User: The target is adenosylmethionine decarboxylase, an enzyme of polyamine synthesis, and the binder is a 63-residue minibinder.

Target sequence: MEIKGQHAILDAWLAEWPGDDAILAACERAIDASGMHVECSTVKRFEPSGVTAVWILSESHFTVHTYPEHAYLSVDCYTCGTEGDPGAAIAALRELLSIKWLKYSLNSRGVLPERMHGPRSRPASALEA

Starting binder: MSNSIEIEIDYEKNKIIMVKVSLDDETKEELKRFLEKKGFKFIDGKISGSFSFEEIIEVLERL

Here is the predicted structure of the unmutated complex.
Amino acid sequence: MEIKGQHAILDAWLAEWPGDDAILAACERAIDASGMHVECSTVKRFEPSGVTAVWILSESHFTVHTYPEHAYLSVDCYTCGTEGDPGAAIAALRELLSIKWLKYSLNSRGVLPERMHGPRSRPASALEA
Amino acid sequence: MSNSIEIEIDYEKNKIIMVKVSLDDETKEELKRFLEKKGFKFIDGKISGSFSFEEIIEVLERL
Repeated sequence: MEIKGQHAILDAWLAEWPGDDAILAACERAIDASGMHVECSTVKRFEPSGVTAVWILSESHFTVHTYPEHAYLSVDCYTCGTEGDPGAAIAALRELLSIKWLKYSLNSRGVLPERMHGPRSRPASALEA
Repeated sequence: MSNSIEIEIDYEKNKIIMVKVSLDDETKEELKRFLEKKGFKFIDGKISGSFSFEEIIEVLERL
């Protein structure tokens, strides 16, 4: 019943670019390490280079965009519940890729705003407001 | 209020470039106690100290 989404966003610049297929393989291993389960996936390849890949997961998604000419990739991963471990996915990518610079954010999603707490709902912390 | 954390790391220099947090008070206090037990200082939304990649992952998982 409670919405407890987590949205992870990663920017990674690599010291050495291993190729788009190696990036896709690393993403699959990172998803496995995170404890999330793949339902289906798709890959779009661009000319002259670069890929976008999306994995639909049982409760979420994982997406990567590669920019080989910049040795850069972006990842976004949304999880819907307490299952799955986005931190483990980031650790796996760090172990598998030669990241020289990383920017990462993790945001809670779907949490009720405190201002929506009115007479109709009483979570423990709202009684103090 | 939605909780968030943003981290930027230079792995070539093994240096935290930036940490930004927006956390409710309870989460902020829990994170502060956790970080202090690990030997970090948490001042004005910044984390300082020497830490490993594993410790960074633990911080990320606190959200």

Where does the binder sit?

Model: It lies along the target strand spanning K100 to R109 and against a neighbouring helix bearing A91 and R94. Every structure and binding outcome here is a computational prediction, not a measurement.

The binder's first strand pairs with the target's: binder I5, I7 and I9 form backbone hydrogen bonds with target L106, Y104 and L102. The binder's second helix adds side-chain packing through F53, I57 and L60.

User: What does the binder mutation Y11->F do?

Model: Predicted affinity rises, making this the current lead. In the loop after the first strand, either ring nestles against target R94, I99, K100 and L102, with a backbone hydrogen bond to K100. Since those contacts persist, the gain may come from removing a hydroxyl that is costly to bury among aliphatic groups.

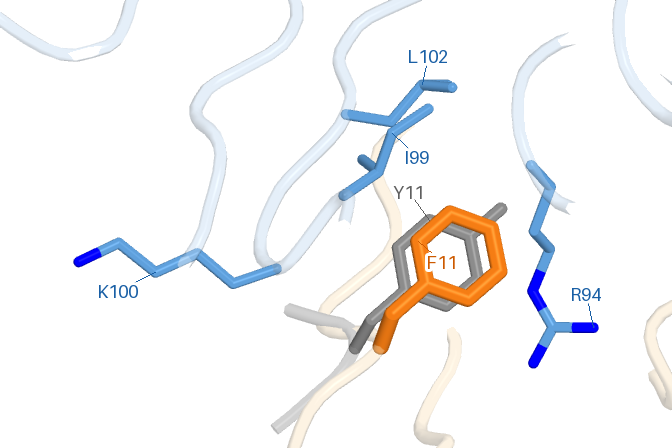
Y11->F beside target R94, I99, K100 and L102, with the old side chain gray, the new one orange and target residues blue. Each close-up shows one of several predicted models, with close polar atoms joined by dashes; only those that persist from model to model count as bonds in the text.

User: How about D10->I + N14->D?

Model: The modelled interaction gets weaker, so the lead stands. Binder D10 rests against target W101, while N14, on the second strand, only grazes target R94. The variant cannot be placed reliably, leaving its contacts unknown. Both mutations alter charge around a turn and might disturb it.

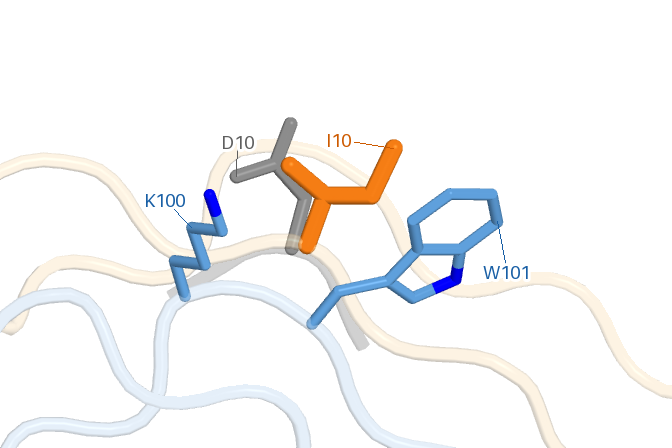
D10->I with target K100 and W101.

User: And I7->L + E8->Q?

Model: Predicted affinity falls, and the pair is dropped. In the lead, binder I7 pairs with target Y104, and E8 hydrogen-bonds to target W101 while touching K103. No dependable binding arrangement emerges for the variant. Leucine favors strands less than isoleucine, and glutamine removes a negative charge near a lysine, so either could contribute.

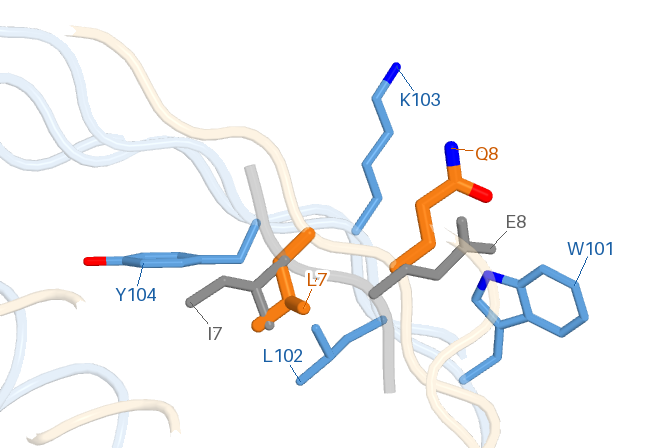
I7->L + E8->Q beside target W101, L102, K103 and Y104.

User: What happens with I5->N + L63->Y?

Model: This step weakens the modelled interaction and is not kept. Binder I5 and the terminal L63 both lean on target L106 in the lead. The variant's placement is uncertain, but a polar asparagine and a bulkier tyrosine plausibly suit that hydrophobic patch less well.

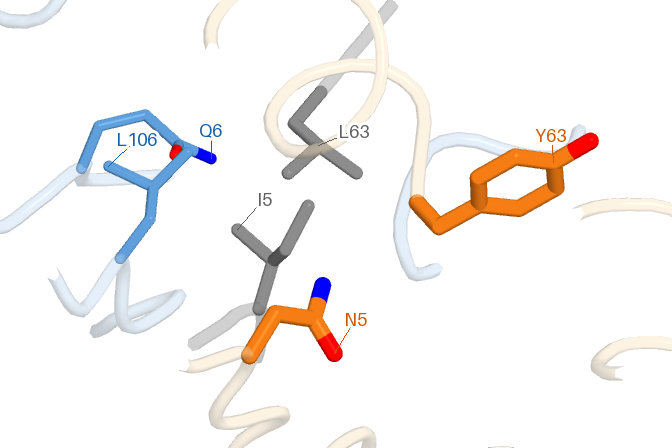
I5->N + L63->Y near target Q6 and L106.

User: What about E8->R + F11->L + F53->L?

Model: Predicted affinity falls, leaving the lead unchanged. The step puts a positive charge near target K103 and removes two binder rings: F11, beside target L102, and F53, against target I90, A91 and R94. Repulsion or poorer packing could be responsible, though there is no trustworthy model of the new complex to check.

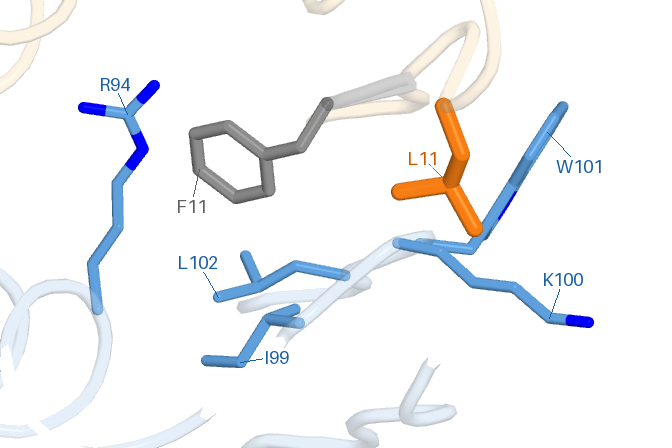
F11->L, overlaid on the earlier design's pose, with target R94, I99, K100, W101 and L102.

User: And I9->V + I57->L?

Model: Predicted affinity stays about level, so neither is adopted. Valine, beta-branched like isoleucine, preserves the backbone bond to target L102. On the binder's second helix, I57 touches target G87, whereas L57 finds no consistent partner in this variant.

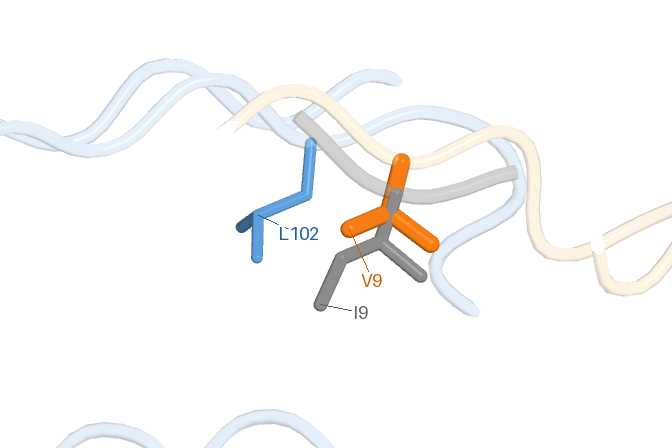
I9->V beside target L102.

User: What does D25->S + F42->L do?

Model: The modelled interaction gets stronger, and both mutations join the current lead. Binder position 25 is in the first helix and 42 in the third strand. Neither has a lasting contact with the target before or after, so the contacts do not explain the gain.

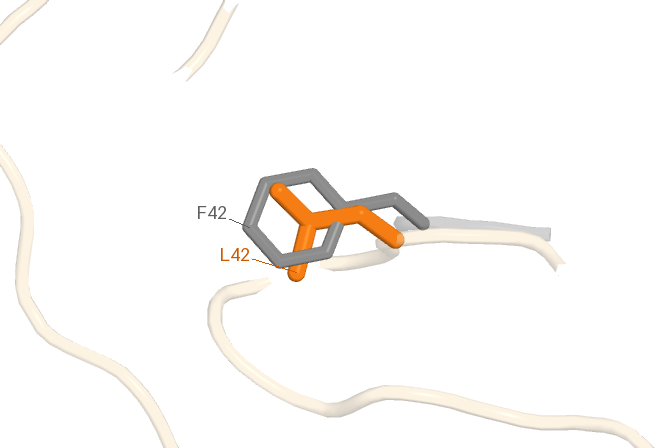
F42->L, with no target residue close enough to draw.

User: How does N3->Q + L63->N fare?

Model: Predicted affinity falls, and the lead is retained. In the binder's opening loop, Q3 keeps the backbone hydrogen bonds N3 makes to target S108. N63, however, loses both the packing against target L106 and a backbone bond to target Q6. Binder I5 also slips off L106, although F53 and I57 gain packing elsewhere. Uncovering L106 is a likely cause, but the mutations are not tested separately.

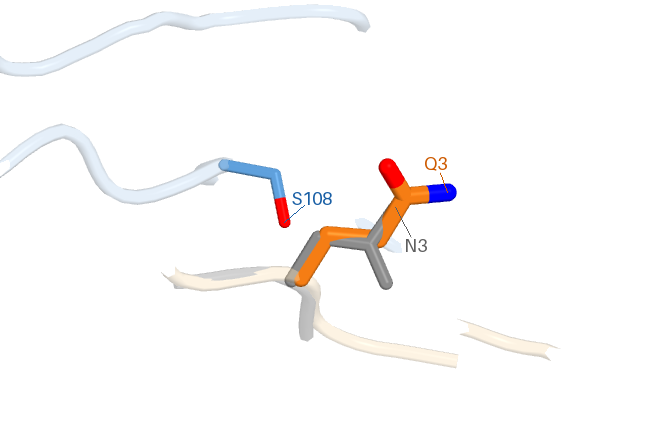
N3->Q beside target S108.

User: And E12->H + L60->T?

Model: The modelled interaction weakens, so both are discarded. Binder loop residue 12 trades packing against target K100 for a backbone bond to it. T60 still reaches target Y104, but binder F53 loses target I90. Removing a negative charge near K100 may hurt, as may placing a small, beta-branched threonine in a helix.

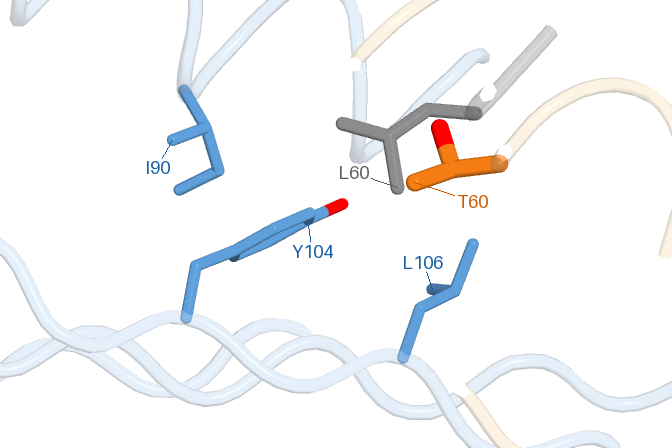
L60->T with target I90, Y104 and L106.

User: What about S2->N + F40->L?

Model: Predicted affinity rises sharply, and this becomes the current lead. Near the binder's N-terminus, S2 merely brushes target S108, while the longer asparagine settles against both S108 and V111. Binder E12 also gains a backbone bond to target K100. Loop position 40 has no stable target contact with either residue. The extended interface is a plausible explanation, though an indirect effect of L40 remains possible.

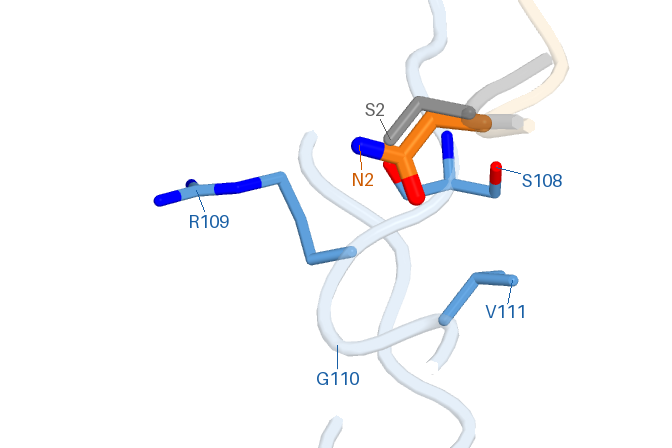
S2->N beside target S108, R109, G110 and V111.

User: What does S52->T do?

Model: The modelled interaction is essentially unchanged, and serine stays. This binder loop position, just before the second helix, does not consistently engage the target with either side chain.

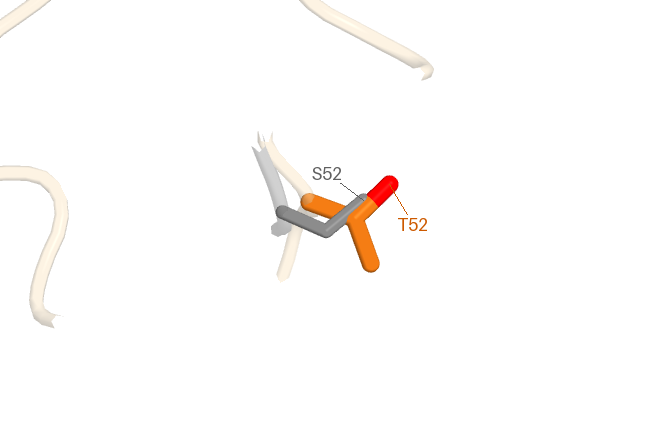
S52->T, with no target residue near enough to show.

User: And E6->S + I7->Y?

Model: Predicted affinity falls, so the lead holds. Binder S6 lies against target S105, which E6 only skims, and Y7 keeps the backbone bond and packing with target Y104. Binder E61 gains a salt bridge to target R94, but N2 loses target V111, F53 loses target I90, and E12 loses its bond to target K100. The larger ring may shift the binder enough to loosen both ends of the pairing.

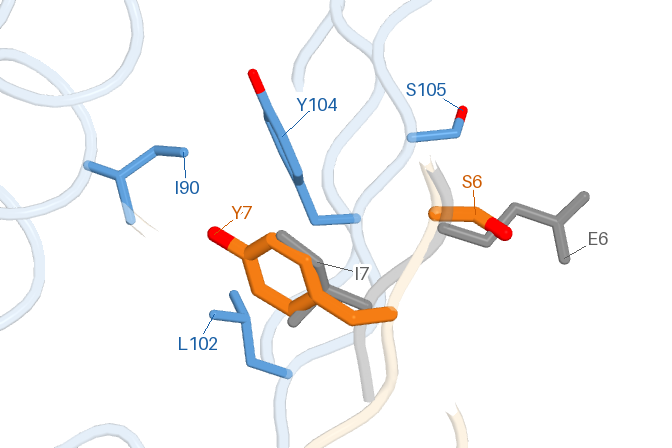
E6->S + I7->Y with target I90, L102, Y104 and S105.

User: How about E8->D + L60->K?

Model: The modelled interaction gets much weaker, and the pair is set aside. The shorter D8 forms a salt bridge with target K103 but gives up the hydrogen bond and packing with target W101. K60 touches target L106 instead of Y104. Binder I17 also loses W101, F53 loses target I90, and E12 loses its bond to target K100. The new charge pair apparently cannot compensate for the lost contacts, including those with both aromatic residues.

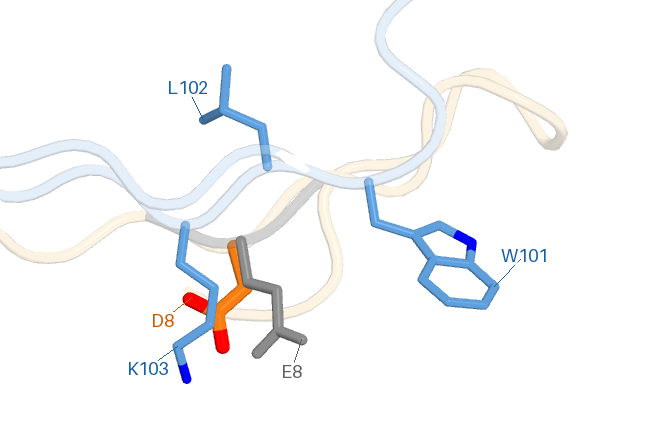
E8->D beside target W101, L102 and K103.

User: What happens with I5->L?

Model: Predicted affinity falls, and isoleucine remains. The backbone bond to target L106 survives, but the side-chain packing against it disappears. Because these residues are isomers, the result suggests that shape matters at this strand position, beyond hydrophobicity alone.

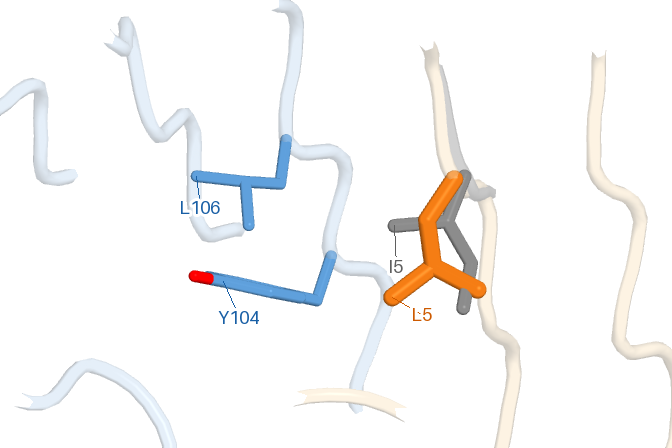
I5->L with target Y104 and L106.

User: And N2->M + F11->M?

Model: Predicted affinity falls steeply, so neither is carried forward. Binder M2 meets target R109 instead of S108 and V111. M11 keeps the neighbours F11 has, although a flexible chain may fill that space less well than a ring. Binder F53 and I57 lose target I90 and G87, respectively, and E12 loses its bond to target K100. Either mutation could drive the decline.

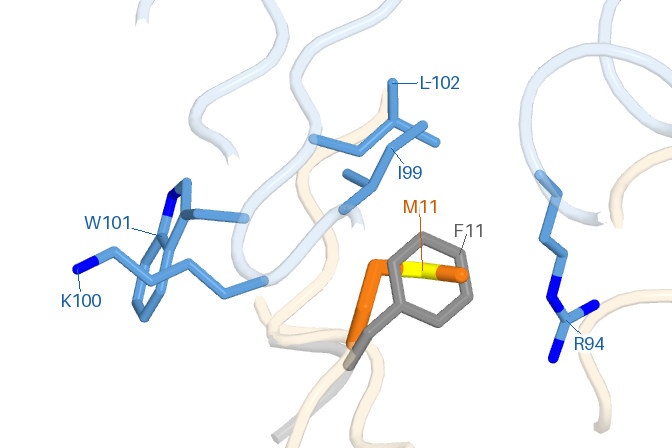
F11->M among target R94, I99, K100, W101 and L102.

User: What about K41->S + I56->V + I57->L?

Model: The modelled interaction strengthens, and all three enter the current lead. Binder L57 keeps the contact with target G87 and also reaches I90. Positions 41, in the third strand, and 56, in the second helix, make no persistent target contact before or after. Extra hydrophobic packing may help, but I57->L brings no gain alongside I9->V earlier, so any benefit seems to depend on context.

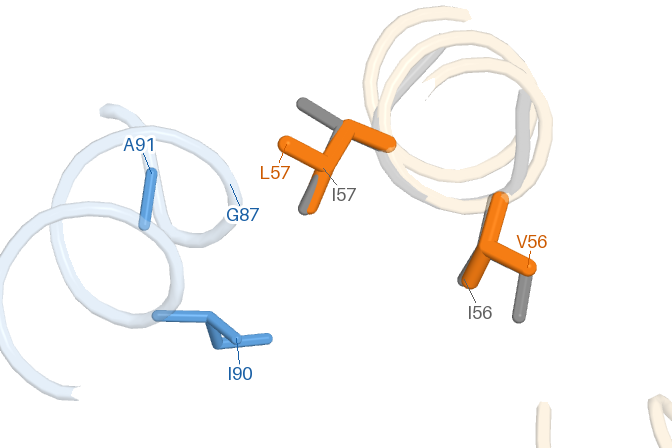
I56->V + I57->L near target G87, I90 and A91.

User: Which design is best overall?

Model: That current lead, whose predicted affinity is far above the starting binder's. It carries S2->N + Y11->F + D25->S + F40->L + K41->S + F42->L + I56->V + I57->L.

Final binder: MNNSIEIEIDFEKNKIIMVKVSLDSETKEELKRFLEKKGLSLIDGKISGSFSFEEVLEVLERL

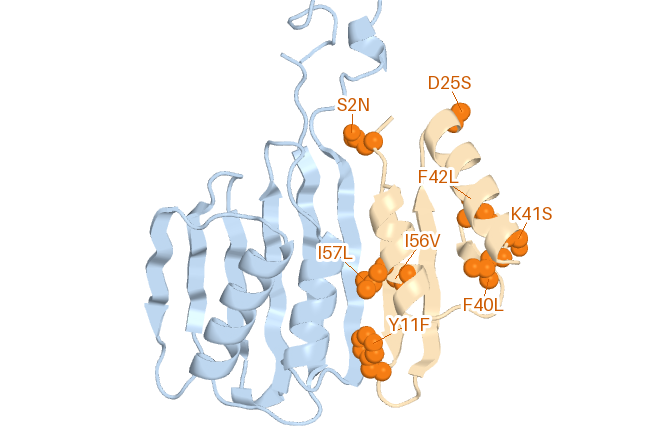
The whole final complex, with the target pale blue, the binder pale orange and side chains that differ from the start as orange spheres.

User: What does this target want from a binder?

Model: The predictions favor a strand paired with target L102, Y104 and L106, with beta-branched hydrophobic residues at binder positions 5, 7 and 9. At one end, they favor asparagine at binder position 2, reaching target S108 and V111. At the other, they favor phenylalanine over tyrosine at 11. Glutamate at binder position 8 has the length to engage both target W101 and K103. On the binder's second helix, nonpolar F53, L57 and L60 cover target G87, I90, R94 and Y104.

The predictions disfavor leucine at binder position 5. With less certainty, because the mutations come in combinations, they also disfavor polar residues at 5, 60 and 63, leucine or tyrosine at 7, a shortened, neutral or positive residue at 8, and losing the ring at 11. Preserving the strand's backbone bonds or adding a salt bridge does not ensure higher predicted affinity when the surrounding packing is lost.